The starting design was a 119-residue nanobody (VHH) directed against an anti-sigma factor antagonist from the Terrabacteria group, or possibly one domain of that protein. All structures and outcomes described here came from computational prediction, and none was measured in an assay.

Target sequence: MAQQMTETSVRPVDNAASVIDILGEITARSEEQLMEAYARASGAETRVVILNFVRLDYMNSGGIGLLVTMLVRANRQKQKLCVYGLNEHYRQIFELTRLDEAIAIYDDEPAAVAGAKAS

Starting design: EVQLVESGGGLVQAGGSLRLFCAASGFAVRDVVTAWLRQAPGKRREWVALILPSGETAFAKSVKDRFTISRDNAKNTVSLQMNSLKPEDTAIYFCAKWDFLDDSLDFSWGQGTQVTVSS

Computed backbone of the complex, before any changes:
């Protein structure tokens, strides 16, 4: 039985920022869904893409690799990529790899929207 | 047996250029994400640039358009070309290996090379 373990939805939160809500898991198999969500979130005026991990159940190294791919594409579009809703385990991984210096981590959506606009 | 050895650091005047090299052994640079990070005295280590196995690259905002990253698969090296250097670029520069090919994260760091930019 083939199952879709990754669900995404895209929500504009203002004219320059969009949130991608992620439910389930992010692994290498999530590439199509995750990148299609990024494409939908990345309009001509989009300056910030925010990943909502509140409903994330699991993420492995292949999934982190997809986040790095998204970072590369966001940088080419002159966009910032940031996240909120990471549990302690994944936050620690970001900090140990220093990925948190490239993908800012916030506690919630208001913080992410405010923080991303301040820079 | 994984090793990364940075070289090419030195003293350079503001506005000048410098090229750093990361010589890797124990793995192929074409198979992993390789990143450059830097740490200035009294500051946290910050991300500078990365290159994906695909050849795609990304840069921190502070160095975009001044730095480029490249990879030589035959020599198994990654290099960082730094142009238009500023005193705030003064730091120890580290090369890091990130392996996202399976469920385990494999992070390895070099010893670093000092870059000093004088005004």
């Amino acid at each position: 039985m083939a199952q879709q373990m990754t669900e995404t939805s895209v929500r504009p939160v203002d004219n320059a920022a969009s949130v991608i809500d992620i439910l389930g898991e992010i692994t290498a198999r999530s590439e199509e869904q995750l990148m299609e969500a990024y494409a939908r979130a990345s309009g001509a005026e989009t300056r910030v893409v925010i990943l909502n991990f509140v409903r994330l159940d699991y993420m492995n190294s292949g999934g982190i690799g997809l986040l790095v791919t998204m970072l590369v594409r966001a940088n080419r579009q002159k966009q910032k990529l940031c996240v909120y809703g990471l549990n302690e385990h994944y936050r620690q991984i970001f900090e140990l790899t220093r990925l948190d210096e490239a993908i800012a981590i916030y506690d919630d959506e208001p913080a992410a929207v405010a923080g991303a606009k301040a820079s | 047996e994984v090793q990364l050895v940075e070289s090419g650091g030195g003293l350079v005047q503001a506005g000048g250029s410098l090229r750093l090299f990361c010589a890797a052994s124990g793995f192929a640079v074409r198979d992993v994400v390789t990143a450059w990070l830097r740490q200035a005295p009294g500051k946290r280590r910050e991300w500078v640039a990365l290159i994906l196995p695909s050849g795609e690259t990304a840069f921190a905002k502070s160095v975009k358009d001044r730095f480029t990253i490249s990879r030589d698969n035959a020599k198994n090296t990654v290099s960082l070309q730094m142009n238009s250097l500023k005193p705030e670029d003064t730091a120890i520069y580290f090369c890091a290996k990130w392996d996202f090919l399976d469920d385990s994260l494999d992070f390895s760091w070099g010893q670093g090379t000092q870059v000093t930019v004088s005004s």

Residues were numbered sequentially along each chain, without an antibody numbering scheme. The nanobody sat on a largely helical surface. In CDR2, L50, L52, E56 and A58 covered target V68, T69, V72, N75 and R76. In CDR3, W98, F100, L105 and F107 lay against target S61, I64, G65, V68, I93, T97 and L99, while D102 and D103 hydrogen-bonded to target S61 and N60, respectively. Framework residues L37, R44, R45 and W47 met the target between R98 and A102. Each round applied replacements to the incumbent, the best design so far, and was judged against it.

## Round 1: E56D

Binder E56 rested on target V72 and R76 and formed salt bridges with R73 and R76. With aspartate there, predicted binding was weaker, and the starting design stayed. No reliable pose emerged. Aspartate keeps the charge but is one methylene shorter, so it may have reached the arginines less easily in this design.

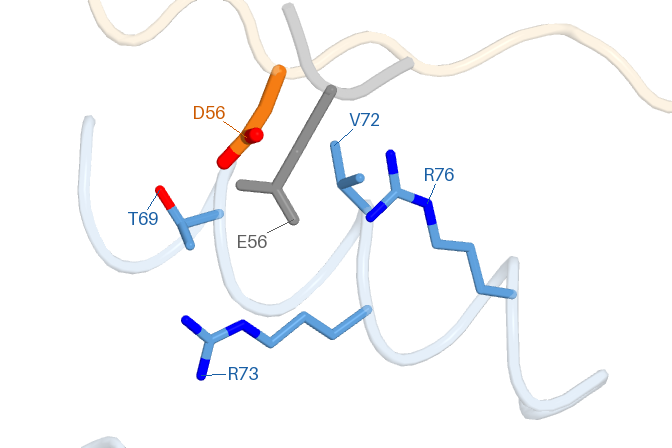
E56D is shown with the old side chain in gray, the new one in orange, and target T69, V72, R73 and R76 in blue. Only one of the repeated predictions is pictured each time, with dashes for its possible hydrogen bonds; the discussion ignores those that don't recur across predictions.

## Round 2: E56D+F59Y

The same shortening of the salt-bridging glutamate was paired with tyrosine at CDR2 F59, which only grazed target N75. The pair came out behind in the prediction. The variant could not be placed with confidence, and the added hydroxyl evidently did not offset E56D.

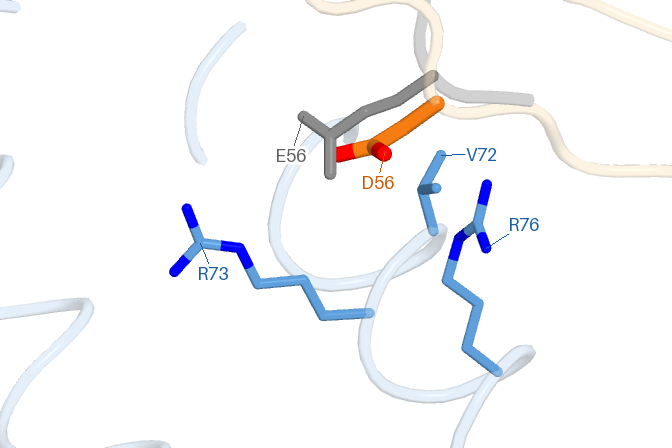
E56D is shown beside target V72, R73 and R76.

## Round 3: E56D+L105V

E56D was next combined with a smaller side chain at CDR3 L105, which touched target S61, I64 and I93. Predicted binding was improved, and this variant became the incumbent. D56 kept its contact and salt bridge with target R76 alone, and V105 lay on target S61 and T97. The links from binder R44 to target D100 and from binder D103 to target N60 were lost. Since E56D alone had been unfavorable, the gain probably came from valine, whose compact shape may have let the loop settle better.

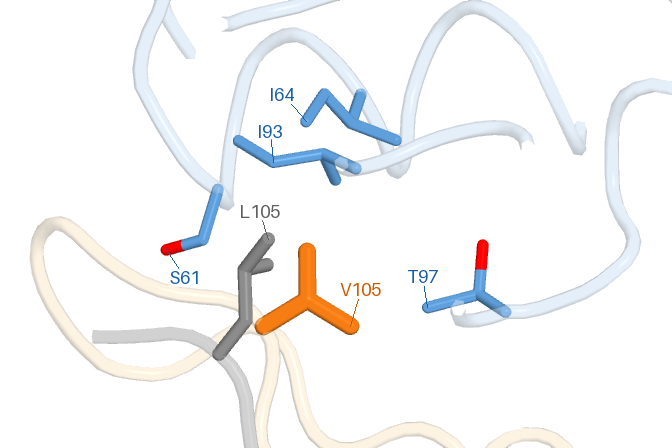
L105V is shown among target S61, I64, I93 and T97.

## Round 4: D56Y

Tyrosine replaced binder D56, the salt-bridge partner of target R76. The variant was expected to be a much weaker binder and was dropped. Its pose was uncertain, but a bulky neutral ring presumably could not stand in for a carboxylate facing arginine.

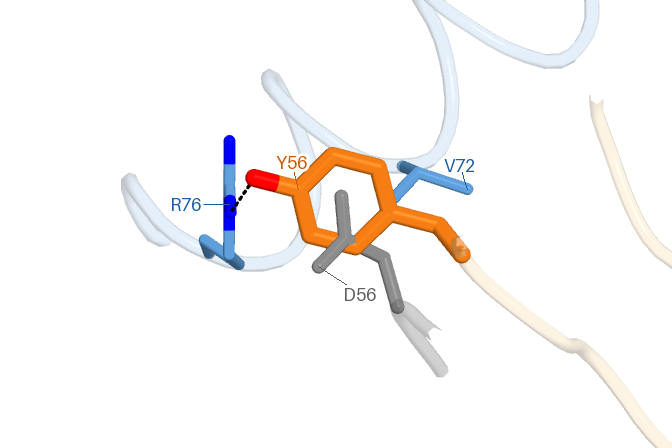
D56Y is shown next to target V72 and R76.

## Round 5: W98Y

Binder W98 lay against target T97 and L99 and hydrogen-bonded to the T97 backbone. With tyrosine, predicted binding was stronger, and the replacement was carried forward. Y98 made the same contacts, while binder W47 gained contact with target E101 and binder D56 kept only its salt bridge to target R76. Tyrosine also offers an aromatic face and a hydrogen-bond donor, and its smaller ring may have fitted more comfortably.

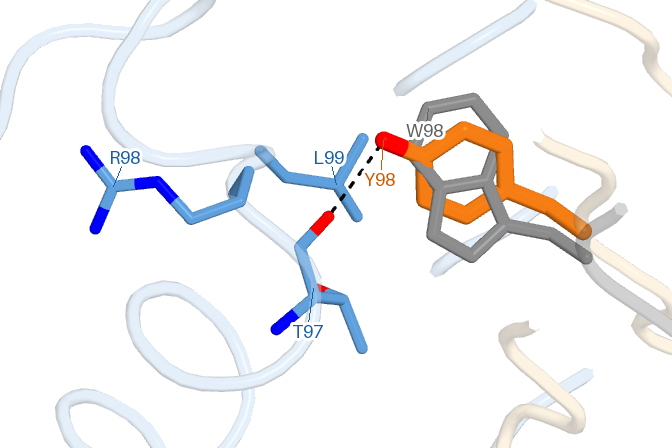
W98Y is shown against target T97, R98 and L99.

## Round 6: L52F+V105L

Binder L52, on target V72, was enlarged, and binder V105, on target S61, I64 and T97, was returned to leucine. Predicted binding was greatly reduced, and neither change was kept. No dependable pose was obtained. The loss was consistent with a preference for valine at 105, but crowding by F52 could also have contributed.

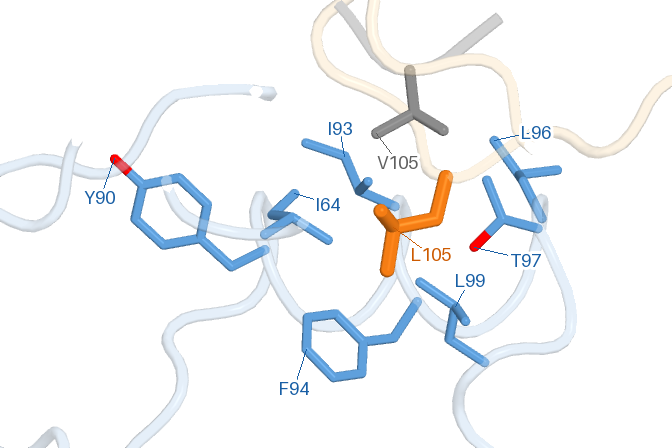
V105L is overlaid on the earlier design's pose, near target I64, I93, F94 and T97.

## Round 7: Y98S

Serine replaced binder Y98, which covered target T97 and L99 and bonded to the T97 backbone. This variant came out far behind in the prediction. Its placement was unresolved, but serine was probably too short to supply either the ring's surface or a hydroxyl at the same reach.

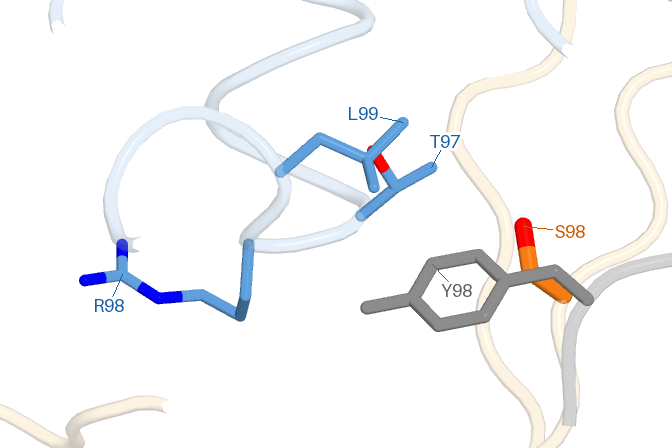
Y98S is overlaid on the earlier design's pose, with target T97, R98 and L99.

## Round 8: A58Y+Y98F

Binder A58, against target V72 and N75, gained a ring, while binder Y98, bonded to the target T97 backbone, lost its hydroxyl. Predicted binding was much weaker. There was no trustworthy pose, and either added bulk at 58 or a missing donor at 98 could have been responsible.

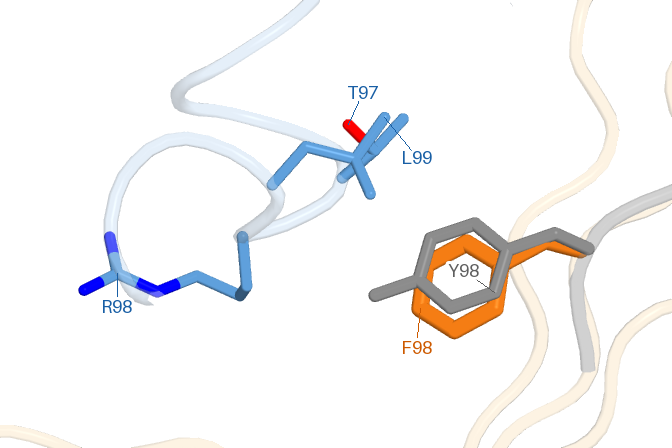
Y98F is superimposed on the earlier design's pose, beside target T97, R98 and L99.

## Round 9: F59Y

Binder F59 now made a backbone hydrogen bond to target N75. With tyrosine, predicted binding was essentially unchanged, so the incumbent kept phenylalanine. Y59 made the same bond, as would be expected of a contact that does not use the side chain.

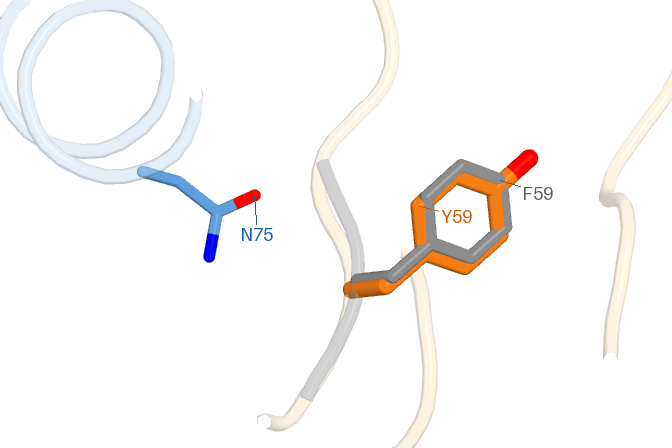
F59Y is shown with target N75.

## Round 10: A58R+F100Y

Arginine replaced binder A58, next to target V72 and N75. Tyrosine replaced binder F100, which lay across target S61, I64, G65 and V68 and made a backbone hydrogen bond to S61. The result was expected to be a far weaker binder. No pose was established. A long cation near target R76 and a hydroxyl on a mostly nonpolar patch were both plausible liabilities.

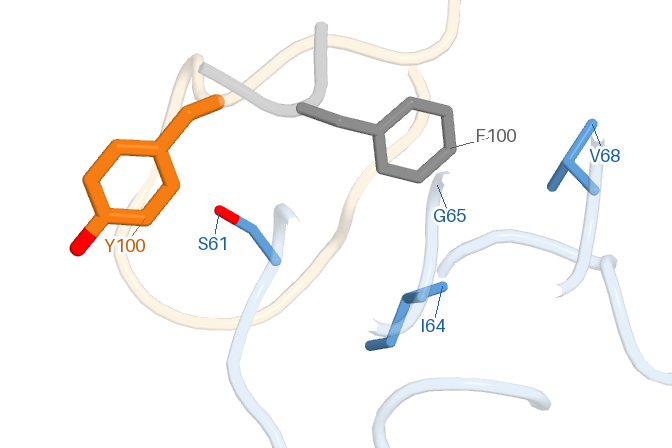
F100Y is overlaid on the earlier design's pose, with target S61, I64, G65 and V68.

## Round 11: F100L+S104N

Leucine replaced binder F100 on that same patch, and asparagine replaced CDR3 S104, which only brushed target S61. Predicted binding was sharply reduced. The new contacts could not be assigned. Leucine may have covered the helix surface at target G65 less well than a flat ring, although an effect of N104 could not be excluded.

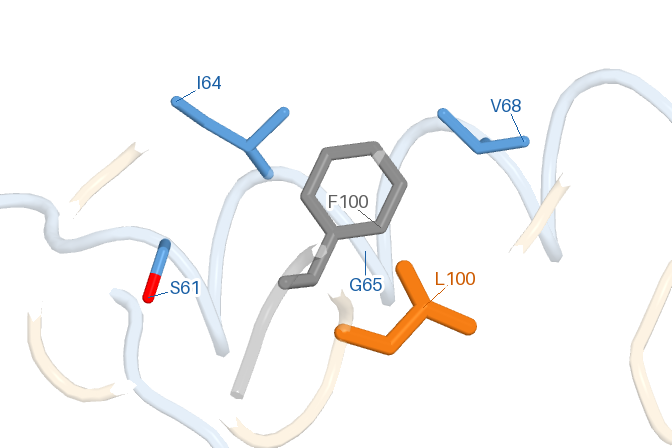
F100L is shown against target S61, I64, G65 and V68.

## Round 12: A58Y

Binder A58, in contact with target V72 and N75, was changed to tyrosine on its own. The variant came out well behind in the prediction, by a large margin. Y58 touched target L71 and N75 but not V72, while binder W47 reached target L99 and binder W109 reached target R98. These distant changes suggested that the ring shifted the nanobody into a less favorable seating.

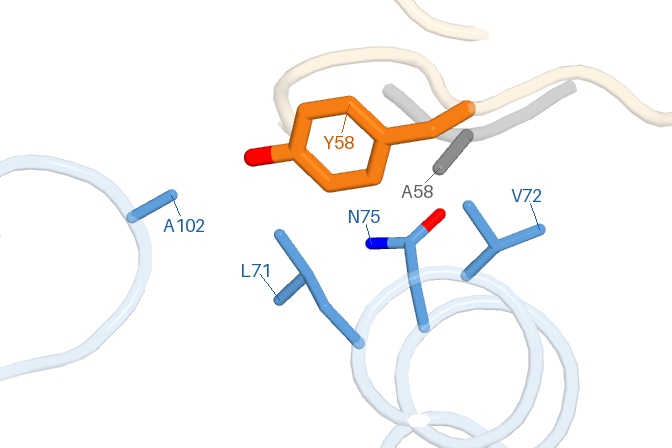
A58Y is shown among target L71, V72, N75 and A102.

## Round 13: L50Y

CDR2 L50 had only marginal contact with target V68 and L71. With tyrosine there, predicted binding was much weaker. The variant had no well-defined pose, and the space around this lightly engaged leucine may have been too tight or too nonpolar for a phenol ring.

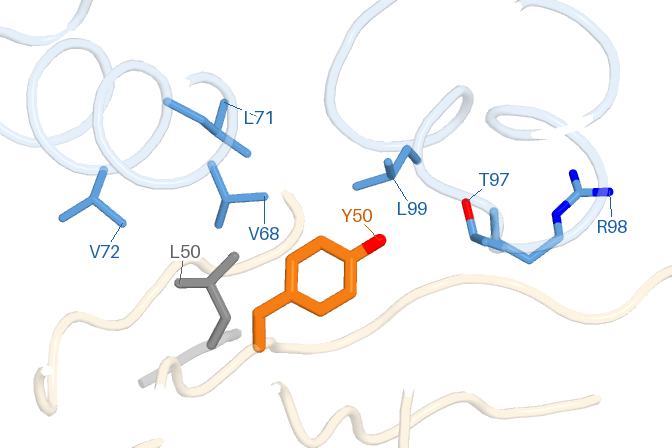
L50Y is overlaid on the earlier design's pose, near target V68, L71, V72 and L99.

## Round 14: L101G

Glycine replaced CDR3 L101, which scarcely reached target S61. The variant came out ahead in the prediction and became the incumbent. G101 was just as peripheral, so the contacts did not explain the gain. Glycine may have eased the loop's turn beside binder F100.

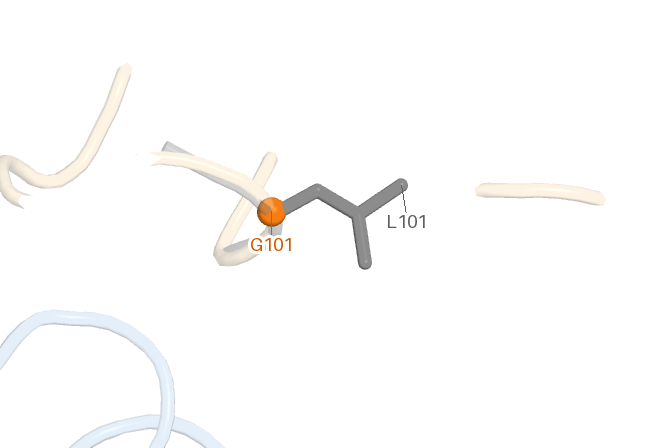
L101G is shown with no target residue close enough to be drawn.

## Round 15: A58Y

Tyrosine again replaced binder A58, on target V72 and N75, this time with G101 present. Predicted binding was reduced, and alanine stayed. Y58 once more met target L71 and N75. Binder R45 and W47 gained contacts with target R98, but binder E46 approached the like-charged target E101, and binder V33 and Y98 lost contact with target V68 and L99, respectively. The ring again appeared to displace the wider interface.

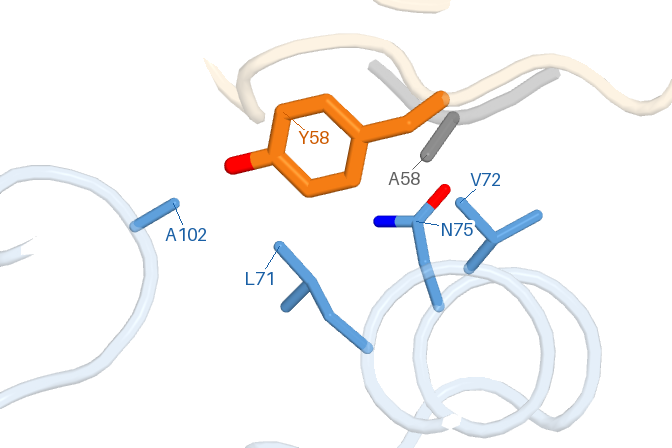
A58Y is shown beside target L71, V72, N75 and A102.

## Round 16: F100R+F107L

Two CDR3 rings were replaced: F100, on target S61, I64, G65 and V68, and F107, on target T97. The variant was expected to be a much weaker binder and was not kept. It could not be positioned reliably. A charge on the nonpolar patch, reduced coverage of target T97, or both may have been at fault.

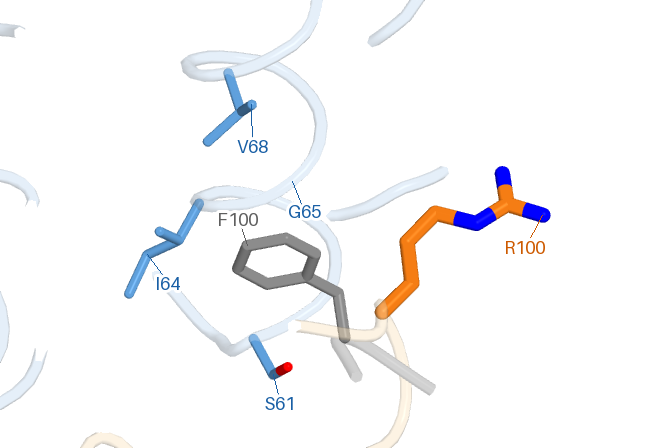
F100R is overlaid on the earlier design's pose, with target S61, I64, G65 and V68.

## The final design and the target's preferences

The best design of the series was E56D+W98Y+L101G+L105V. Its predicted binding was much stronger than that of the start, and its interface was modelled with confidence.

Final design: EVQLVESGGGLVQAGGSLRLFCAASGFAVRDVVTAWLRQAPGKRREWVALILPSGDTAFAKSVKDRFTISRDNAKNTVSLQMNSLKPEDTAIYFCAKYDFGDDSVDFSWGQGTQVTVSS

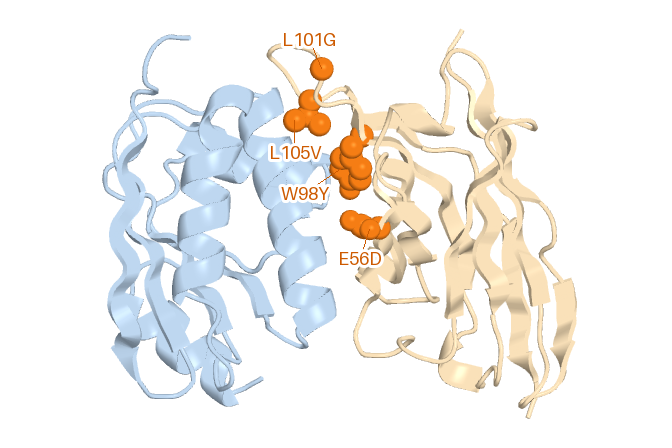
The whole final complex is shown with the target in pale blue, the binder in pale orange, and the side chains that differ from the start as orange spheres.

In CDR3, the predictions favored a ring with a hydrogen-bond donor at 98, tyrosine over tryptophan, against target T97 and L99. They also favored glycine at 101 and compact valine at 105. Binder F100 covered target I64, G65 and V68, and binder F107 covered target T97, although these rings were only ever replaced in paired edits. Backbone hydrogen bonds from binder residues 100 and 102–104 tied the loop to target S61.

In CDR2, the predictions favored an acidic residue at 56 facing target R76, a small alanine at 58 against target V72 and N75, and leucine over tyrosine at 50. Position 59 accepted phenylalanine or tyrosine. Binder V33, L37, W47 and L52 supplied further packing, and binder R44 paired with target E101.

The predictions disfavored tyrosine at binder positions 50, 56 and 58, serine at 98, E56D without V105, the L52F+V105L pair, and every pair that removed F100. Overall, they favored keeping the central rings and the acid facing the target's arginine while avoiding extra bulk where CDR2 met the helix.